# Mutating a nanobody against a DUF1566 domain-containing protein

The target is a DUF1566 domain-containing protein from Janthinobacterium lividum.

Target sequence: MYAGIIRGANGGPDEHLVLLDGDTDGVTWEAACAWAEAKGATLPTRAEQRLLMANLPDRFQARYYWSSEQAGPSTAWGQGFISGLQFSNHRSYEGRARAVRRFPI

Starting nanobody binder, numbered sequentially along the chain: EVQLVESGGGLVQPGGSLRLSCVGSGRIFRLFSVGWYRQAPGQEPEFLARITPRGRINYADSVKGRFTISRDLAKSTVYLQMDYLKPEDTAVYYCNARNGPREQEAWGQGTQVTVSS

This is the structural model for those sequences.
């Protein structure tokens, strides 16, 4: 599922963001990261979650989805797909996950 | 409908203490996990503490040792005791209740905590 373009940083290229099929529920942050890596992919960054909310909101449950970004030693960021609000949770929180891939333009 | 009301916020000097309360409708905390979050101006909410229906507790590292979550199931109330408060703790504090199996979630309205000399 094509999600759009993520702008490159530090001289890096802009990239196409693709949302992969598959959705998982009831996973800790570490399990979500491992699940995405097993698909040859990653969890979205926080910026990518904002793009996904803008372009593909109907591809998500109205639930909290993990991002790839840590917030502290035992916490990580994620996004609720009801309103697009981002907030951190303890890594043991059982959230949802979806995976993305990136391709250079 | 699940309803939550926070109270106990206010102005306090650095090093002081406050106890926040979150009162839920009915006996929801027998089935819901309850978490505390805070949001400072210009920032997104951060997790602070959570207590599950079975009584398991987690804290964010930033508040561990200073904040204590507890509950009184008979009063449908969850507390956040905040000790050794710092100016960095200034924020709106929210409680959140979630019953994952029933896909129910509620947020309270928030209570302001201001730590200033």
């Amino acid at each position: 599922m094509y999600a759009g373009i993520i702008r490159g940083a530090n001289g890096g290229p802009d990239e196409h963001l693709v949302l992969l099929d598959g959705d998982t529920d009831g996973v800790t942050w570490e399990a979500a990261c491992a699940w995405a890596e097993a698909k040859g992919a990653t969890l979205p960054t926080r910026a990518e979650q904002r793009l996904l909310m803008a372009n593909l909101p109907d591809r998500f449950q109205a639930r909290y989805y993990w991002s790839s970004e840590q917030a502290g030693p035992s916490t990580a960021w994620g996004q609720g797909f009801i309103s697009g609000l981002q907030f951190s949770n303890h890594r043991s929180y059982e959230g949802r996950a979806r995976a993305v891939r990136r391709f250079p333009i | 409908e699940v309803q939550l009301v926070e109270s106990g916020g206010g102005l306090v000097q650095p090093g002081g203490s406050l106890r926040l309360s979150c009162v839920g409708s009915g006996r929801i905390f027998r089935l819901f996990s309850v978490g505390w979050y805070r949001q400072a101006p210009g920032q997104e909410p951060e997790f602070l503490a959570r207590i599950t229906p079975r009584g398991r507790i987690n804290y964010a590292d930033s508040v561990k040792g200073r904040f204590t979550i507890s509950r009184d199931l008979a009063k449908s109330t969850v507390y956040l005791q905040m000790d050794y408060l710092k100016p960095e703790d200034t924020a709106v504090y929210y409680c959140n209740a979630r019953n994952g199996p029933r896909e129910q979630e509620a947020w309270g309205q928030g209570t302001q905590v201001t730590v200033s000399s």

All structures and binding effects here are computed predictions, not laboratory measurements.

## 1. R50K, R98K and E103D

The baseline, or best design so far, is initially the starting nanobody. Its R50 (CDR2) packs against target Y93. In CDR3, R98 packs against and hydrogen-bonds to Y93 but sits near the like-charged target R63, with which E103 forms a salt bridge. How do R50K, R98K and E103D together alter recognition of the target?

Prediction: Recognition worsens greatly. No reliable bound arrangement emerges. Every charge is conserved, so side-chain shape or reach probably matters, though no single mutation can be blamed.

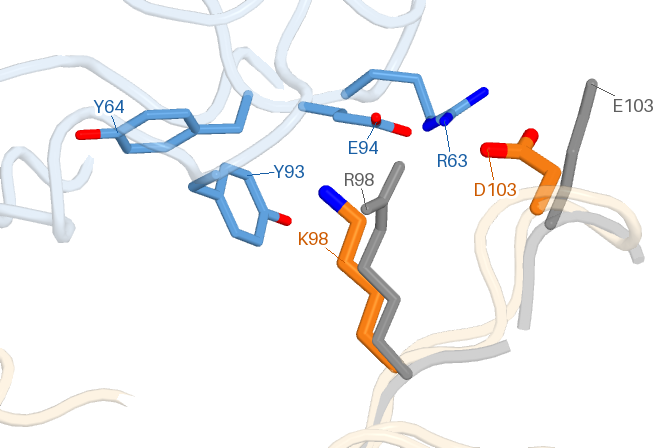
R98K and E103D on the baseline's pose near target R63, Y64, Y93 and E94, with old side chains gray, new ones orange and target residues blue. Dashes in these pictures mark polar contacts in a single prediction; some don't hold up in repeat predictions, and the text doesn't count them.

## 2. R98Y

Binder R98 contacts target Y93 while holding its positive charge close to target R63. Is binding impaired by R98Y?

Prediction: Not at all; it is enhanced. Y98 packs against R63 in place of the Y93 contacts. A neutral ring probably turns repulsion into useful packing. This mutant becomes the baseline.

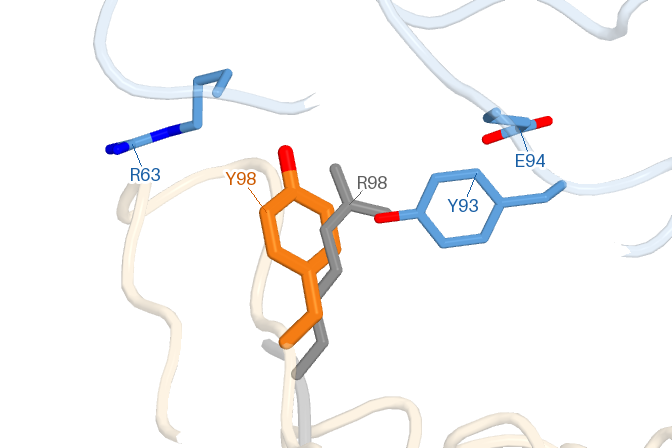
R98Y with target R63, Y93 and E94.

## 3. R102Y and E103L

In CDR3, R102 has no consistent contact, while E103 packs and pairs its charge with target R63. Does binding go up, go down or stay flat after R102Y and E103L?

Prediction: Down. Y102 finds no steady partner, and L103 only grazes target A62 and I82. Binder Y37, R50 and Y98 gain contacts, but the R63 salt bridge goes, as do framework links from E44, F47 and D61 to target R50, S88 and S74. The losses apparently outweigh the gains, and the baseline stays.

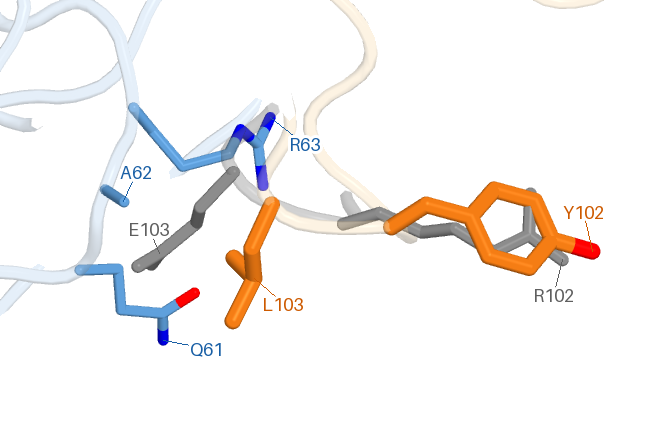
E103L and R102Y near target Q61, A62 and R63, with the old binder laid onto the new pose.

## 4. Y59H

Binder Y59, in CDR2, lightly touches target S74 and H90. Is the Y59H mutant a stronger binder than the baseline, or a weaker one?

Prediction: A much weaker one, with no dependable pose. Such faint contacts do not explain the loss. Tyrosine may instead support the nanobody's own structure, and it is retained.

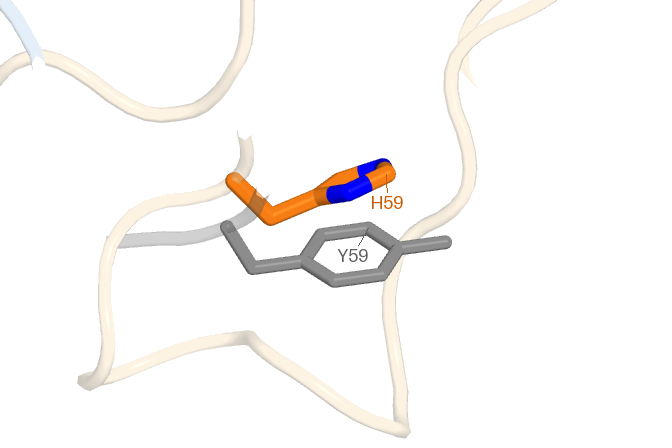
Y59H, with no target residue close enough to be drawn.

## 5. R50T

Binder R50 lies against the ring of target Y93. How does R50T change the way the binder recognises the target?

Prediction: Recognition worsens sharply, and the complex cannot be modelled with confidence. Threonine is short and branched, and probably cannot offer Y93 anything like arginine's long chain and flat, charged tip. R50 stays.

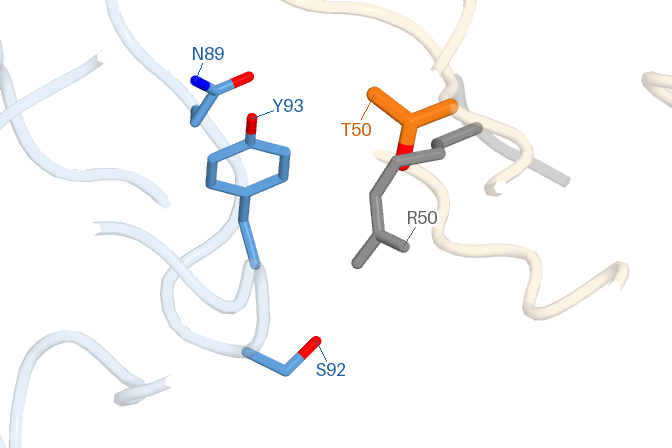
R50T with target N89, S92 and Y93.

## 6. N58H

In CDR2, N58 packs against target H90 and hydrogen-bonds to target S92. Does N58H impair binding?

Prediction: No, it is roughly preserved. H58 keeps the H90 packing but loses the hydrogen bond. Contact between the two rings may compensate. The baseline is unchanged.

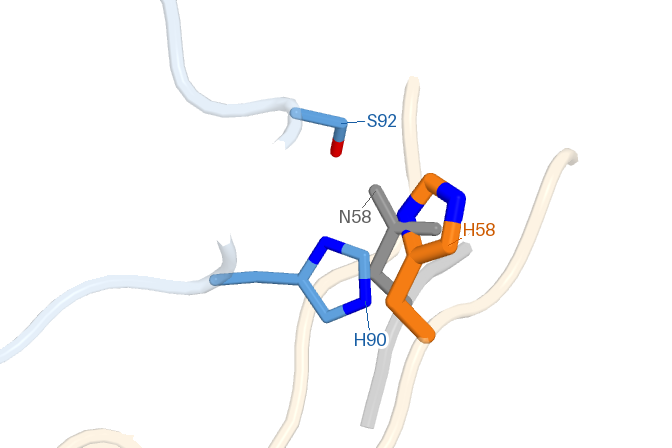
N58H with target H90 and S92.

## 7. R50F

Binder R50 packs on target Y93, and R50F puts an aromatic ring in its place. Up, down or flat: where does binding go?

Prediction: Far down, with no trustworthy pose. Since threonine also fares badly, neither a small polar group nor a large hydrophobic one seems to replace arginine's combination of reach, charge and hydrogen bonding. The mutation is dropped.

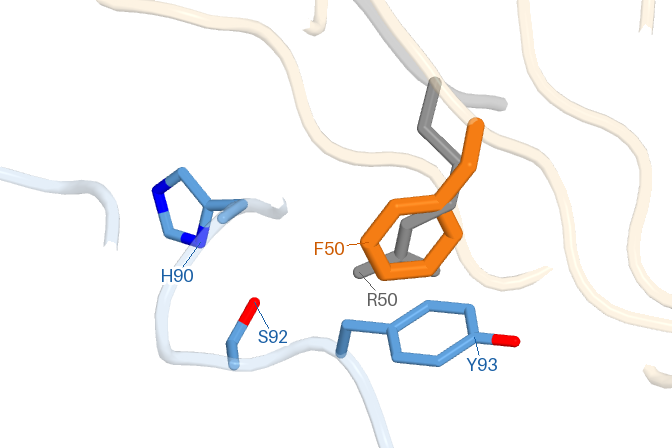
R50F with target H90, S92 and Y93.

## 8. N58D

Binder N58 contacts target H90 and S92, and N58D keeps its shape while adding a negative charge. Which better describes this mutant: stronger than the baseline, or weaker?

Prediction: A stronger binder. D58 makes the same packing contact and hydrogen bond, so the contacts alone do not explain the gain. A carboxylate may accept the S92 hydrogen bond more readily. The baseline now carries R98Y and N58D.

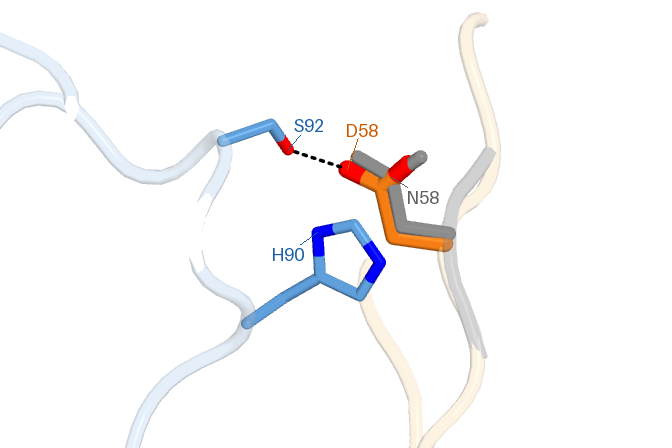
N58D with target H90 and S92.

## 9. L31R, R102F and Q104G

Binder L31 in CDR1, and R102 and Q104 in CDR3, all lack steady contact with the target. How do L31R, R102F and Q104G affect recognition?

Prediction: Recognition improves. R31 still has no partner, while F102 and G104 just brush target I82 and F87, respectively. Nearby, binder Y98 and E103 gain hydrogen bonds to target N89 and Y93, and binder E105 packs on target G80. CDR3 seems to settle differently, perhaps helped by glycine's flexibility, although no mutation is isolated. All three join the baseline.

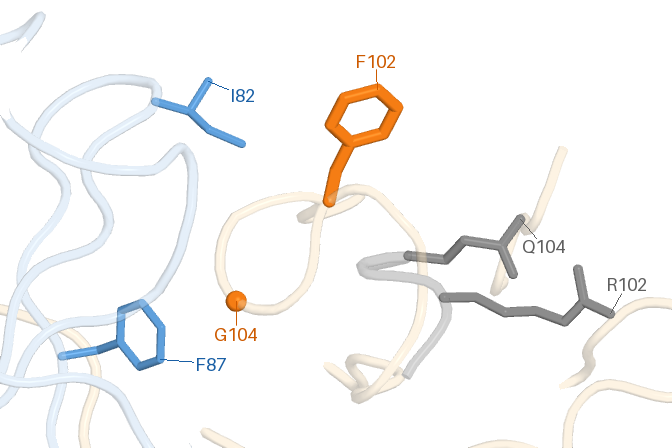
R102F and Q104G near target I82 and F87, with the old binder laid onto the new pose.

## 10. F102R

Binder F102 makes only glancing contact with target I82. Is binding impaired when F102R restores the original arginine?

Prediction: No, it stays about the same. R102 forms a salt bridge with target D25 and a backbone hydrogen bond to target R63. Binder Y98, E103 and E105 trade their newly gained contacts for hydrogen bonds to target E94, R63 and Y93. The exchange appears even, suggesting that phenylalanine is not essential, though it remains in the baseline.

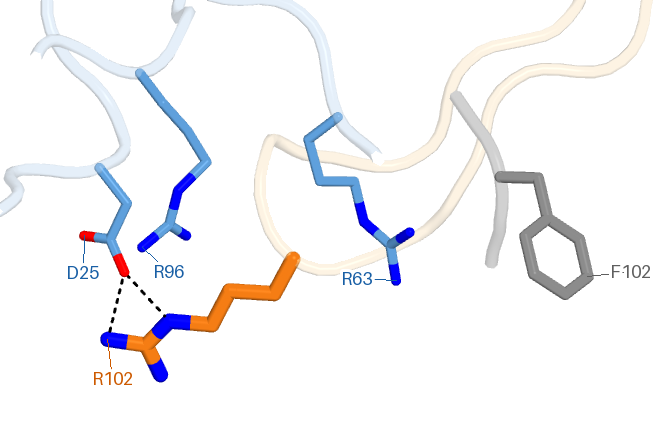
F102R near target D25, R63 and R96, with the old binder laid onto the new pose.

## 11. R56K

Binder R56, in CDR2, skims target S92. After R56K, is binding up, down or flat?

Prediction: Essentially flat. K56 skims S92 too. This peripheral position probably has little need for arginine's particular shape, and the baseline stands.

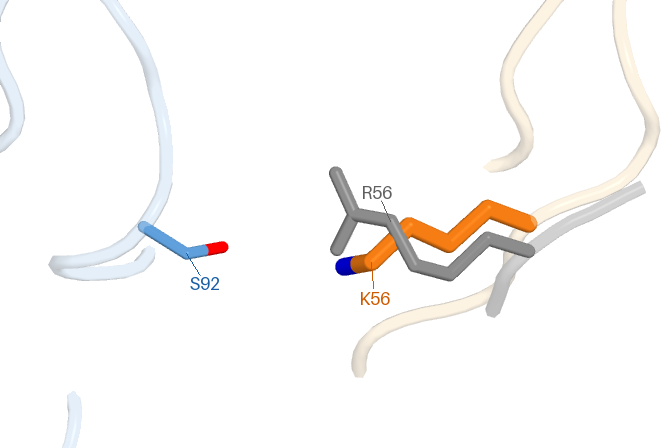
R56K with target S92.

## 12. G104D

Binder G104 lies just within reach of target F87. Does G104D make a stronger binder than the baseline, or a weaker one?

Prediction: A weaker one. D104 has no steady contact. Binder Y98 and E103 lose their hydrogen bonds to target N89 and Y93, and binder E105 leaves target G80. A charged side chain and a less flexible backbone may disfavor the loop shape that glycine allows. G104 is kept.

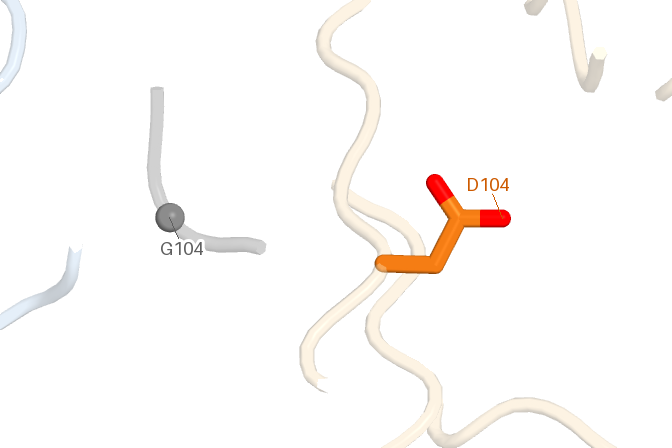
G104D, with the old binder laid onto the new pose and no target residue close enough to be drawn.

## 13. R50G and D58E

Binder R50 now hydrogen-bonds to target S92 as well as packing on Y93, while binder D58 contacts target H90 and S92. How do R50G and D58E alter recognition?

Prediction: Recognition worsens greatly, leaving no credible pose. Removing the R50 side chain could be enough, given the other substitutions there, so the effect of the longer acid at 58 remains unknown. Neither is adopted.

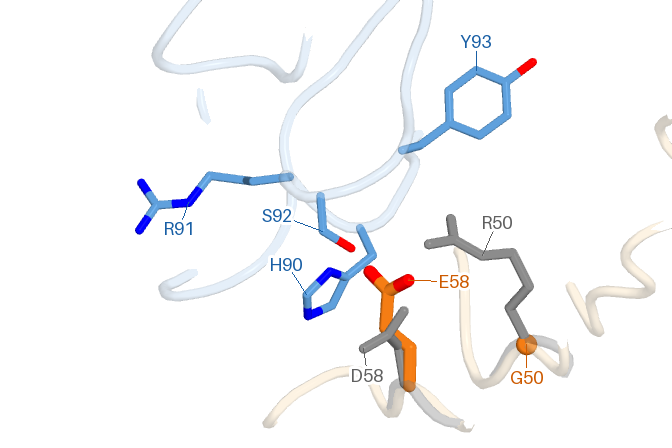
D58E and R50G on the baseline's pose near target H90, R91, S92 and Y93.

## 14. R56D and E103S

Binder R56 grazes target S92. Binder E103 packs and forms a salt bridge with target R63, and hydrogen-bonds to target Y93. Do R56D and E103S impair binding?

Prediction: Not at all; they enhance it. D56 has no steady contact, and S103 packs against target R63 and I82, so the salt bridge appears dispensable. Binder E105 gains hydrogen bonds to the backbone of target G84 and L85. A smaller residue at 103 may let CDR3 sit closer, though the charge reversal at 56 could also contribute. Both enter the baseline.

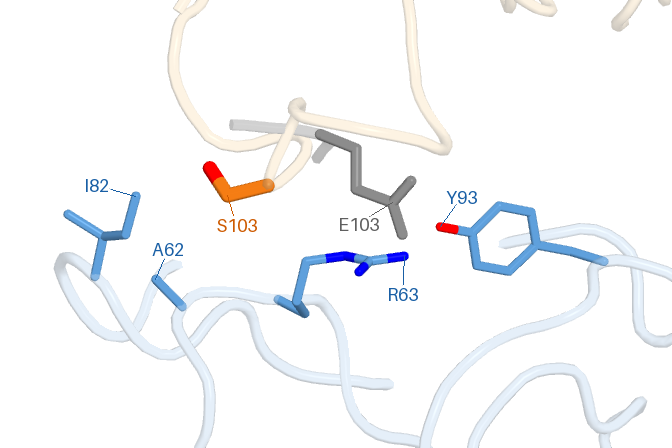
E103S with target A62, R63, I82 and Y93.

## 15. F102W, S103Y and E105N

Binder F102 now brushes target R63, and S103 packs on R63 and I82. Binder E105 packs against target G80, I82 and L85, and hydrogen-bonds to the backbone of F81 through L85 and the S83 side chain. Is binding up, down or flat after F102W, S103Y and E105N?

Prediction: Far down. The binder shifts position. W102 still brushes R63 and Y103 packs on it, but N105 has no steady contact. The shorter, neutral asparagine probably cannot reproduce glutamate's network, although the two larger rings may share the blame. The baseline holds.

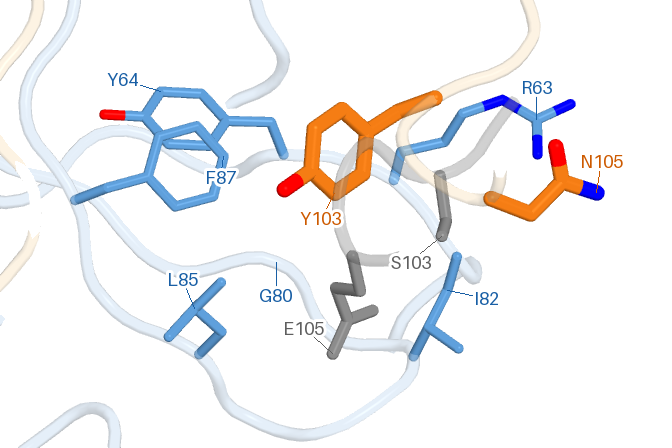
E105N and S103Y near target R63, G80, I82, L85 and F87, with the old binder laid onto the new pose.

## 16. Y59L, F102V and G104S

All three binder positions touch the target lightly: Y59 at S74 and H90, F102 at R63, and G104 at F87. With Y59L, F102V and G104S, is the binder stronger or weaker than the baseline?

Prediction: Much weaker. L59 grazes target H90, S104 grazes I82, and V102 has no steady partner. Binder Y98 gains a hydrogen bond to target R63, but binder R50, S103 and E105 lose contacts with target S92, I82 and G80, respectively. Earlier single mutants make positions 59 and 104 the likelier causes. None of the three is kept.

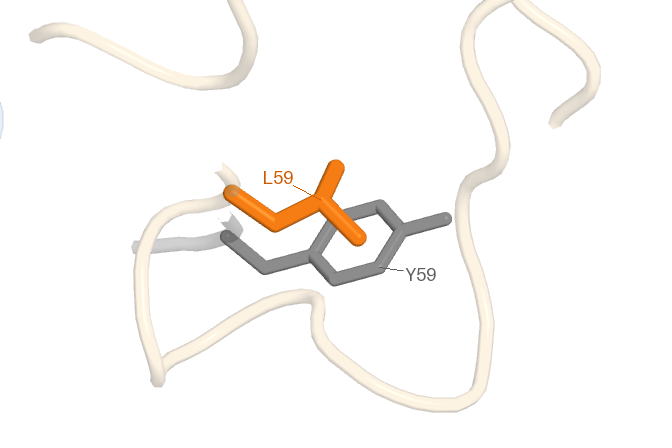
Y59L, with no target residue close enough to be drawn.

## 17. D58G

Binder D58 packs on target H90 and hydrogen-bonds to target S92. What does D58G do to recognition?

Prediction: Recognition worsens severely, and no reliable pose is found. Asparagine, histidine and aspartate all pack on H90, which suggests that this contact matters more than the hydrogen bond. Glycine has no side chain to supply it and may also loosen the backbone. D58 stays.

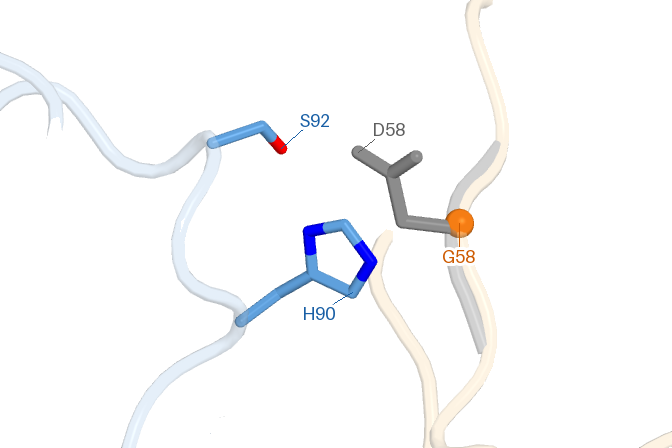
D58G on the baseline's pose near target H90 and S92.

## 18. F102Y, S103Q and E105F

Binder F102 skims target R63, S103 packs on target R63 and I82, and E105 grips the target's G80 to L85 segment. Is binding impaired by F102Y, S103Q and E105F?

Prediction: Yes, greatly. Y102 and Q103 only brush R63. F105 packs on target F87, but its ring cannot replace glutamate's hydrogen bonds. That loss is a plausible cause, although this mutant again enlarges residue 103 too. The baseline is retained.

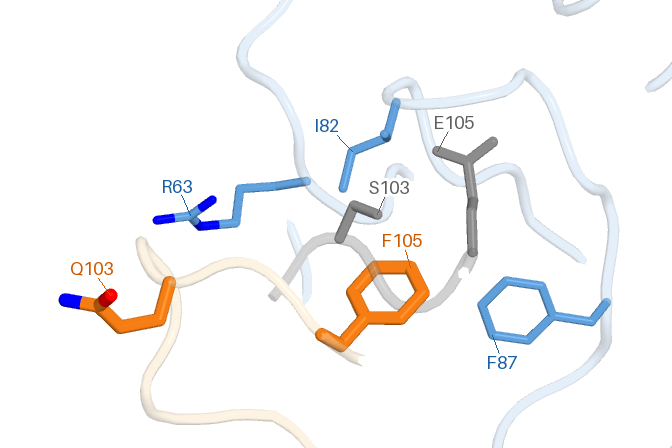
E105F and S103Q near target R63, I82 and F87, with the old binder laid onto the new pose.

## What this target wants from a binder

The best design is mutant 14, which carries L31R, R56D, N58D, R98Y, R102F, E103S and Q104G. It is predicted to bind far better than the starting nanobody, with a confidently modelled interface.

Final sequence: EVQLVESGGGLVQPGGSLRLSCVGSGRIFRRFSVGWYRQAPGQEPEFLARITPRGDIDYADSVKGRFTISRDLAKSTVYLQMDYLKPEDTAVYYCNAYNGPFSGEAWGQGTQVTVSS

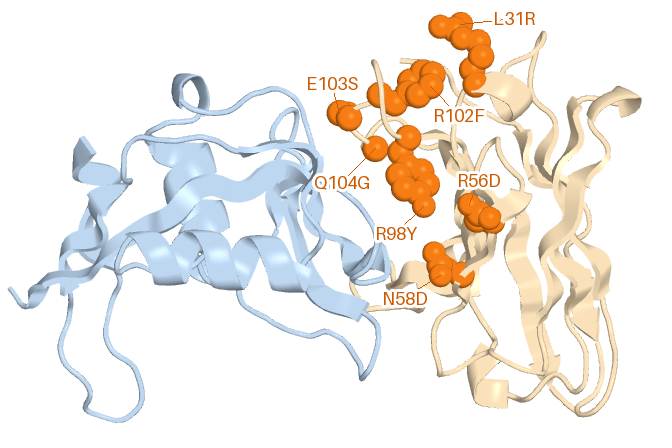
The whole final complex, with the target pale blue, the binder pale orange and side chains that differ from the start as orange spheres.

The binder's framework carries much of the modelled interface. Y37, P45 and W107 pack around target F87, P45 and F47 hydrogen-bond to target S88, and E44 pairs with target R50. These positions are never mutated, so their preferences are untested.

In CDR2, the predictions favor arginine at 50 and a side chain at 58 that packs on target H90, preferably aspartate, which also bonds to S92. They favor keeping Y59 despite its faint contacts.

In CDR3, they favor a neutral aromatic at 98, near target R63 and Y93, and glycine at 104. A small serine at 103 and a glutamate at 105 that hydrogen-bonds to the target's F81 to L85 backbone also look favorable, though neither position is tested alone. Positions 56 and 102 appear more tolerant.

The predictions argue against replacing binder R50 or Y59, removing the side chain at 58, putting aspartate at 104, or enlarging 103 while giving up E105.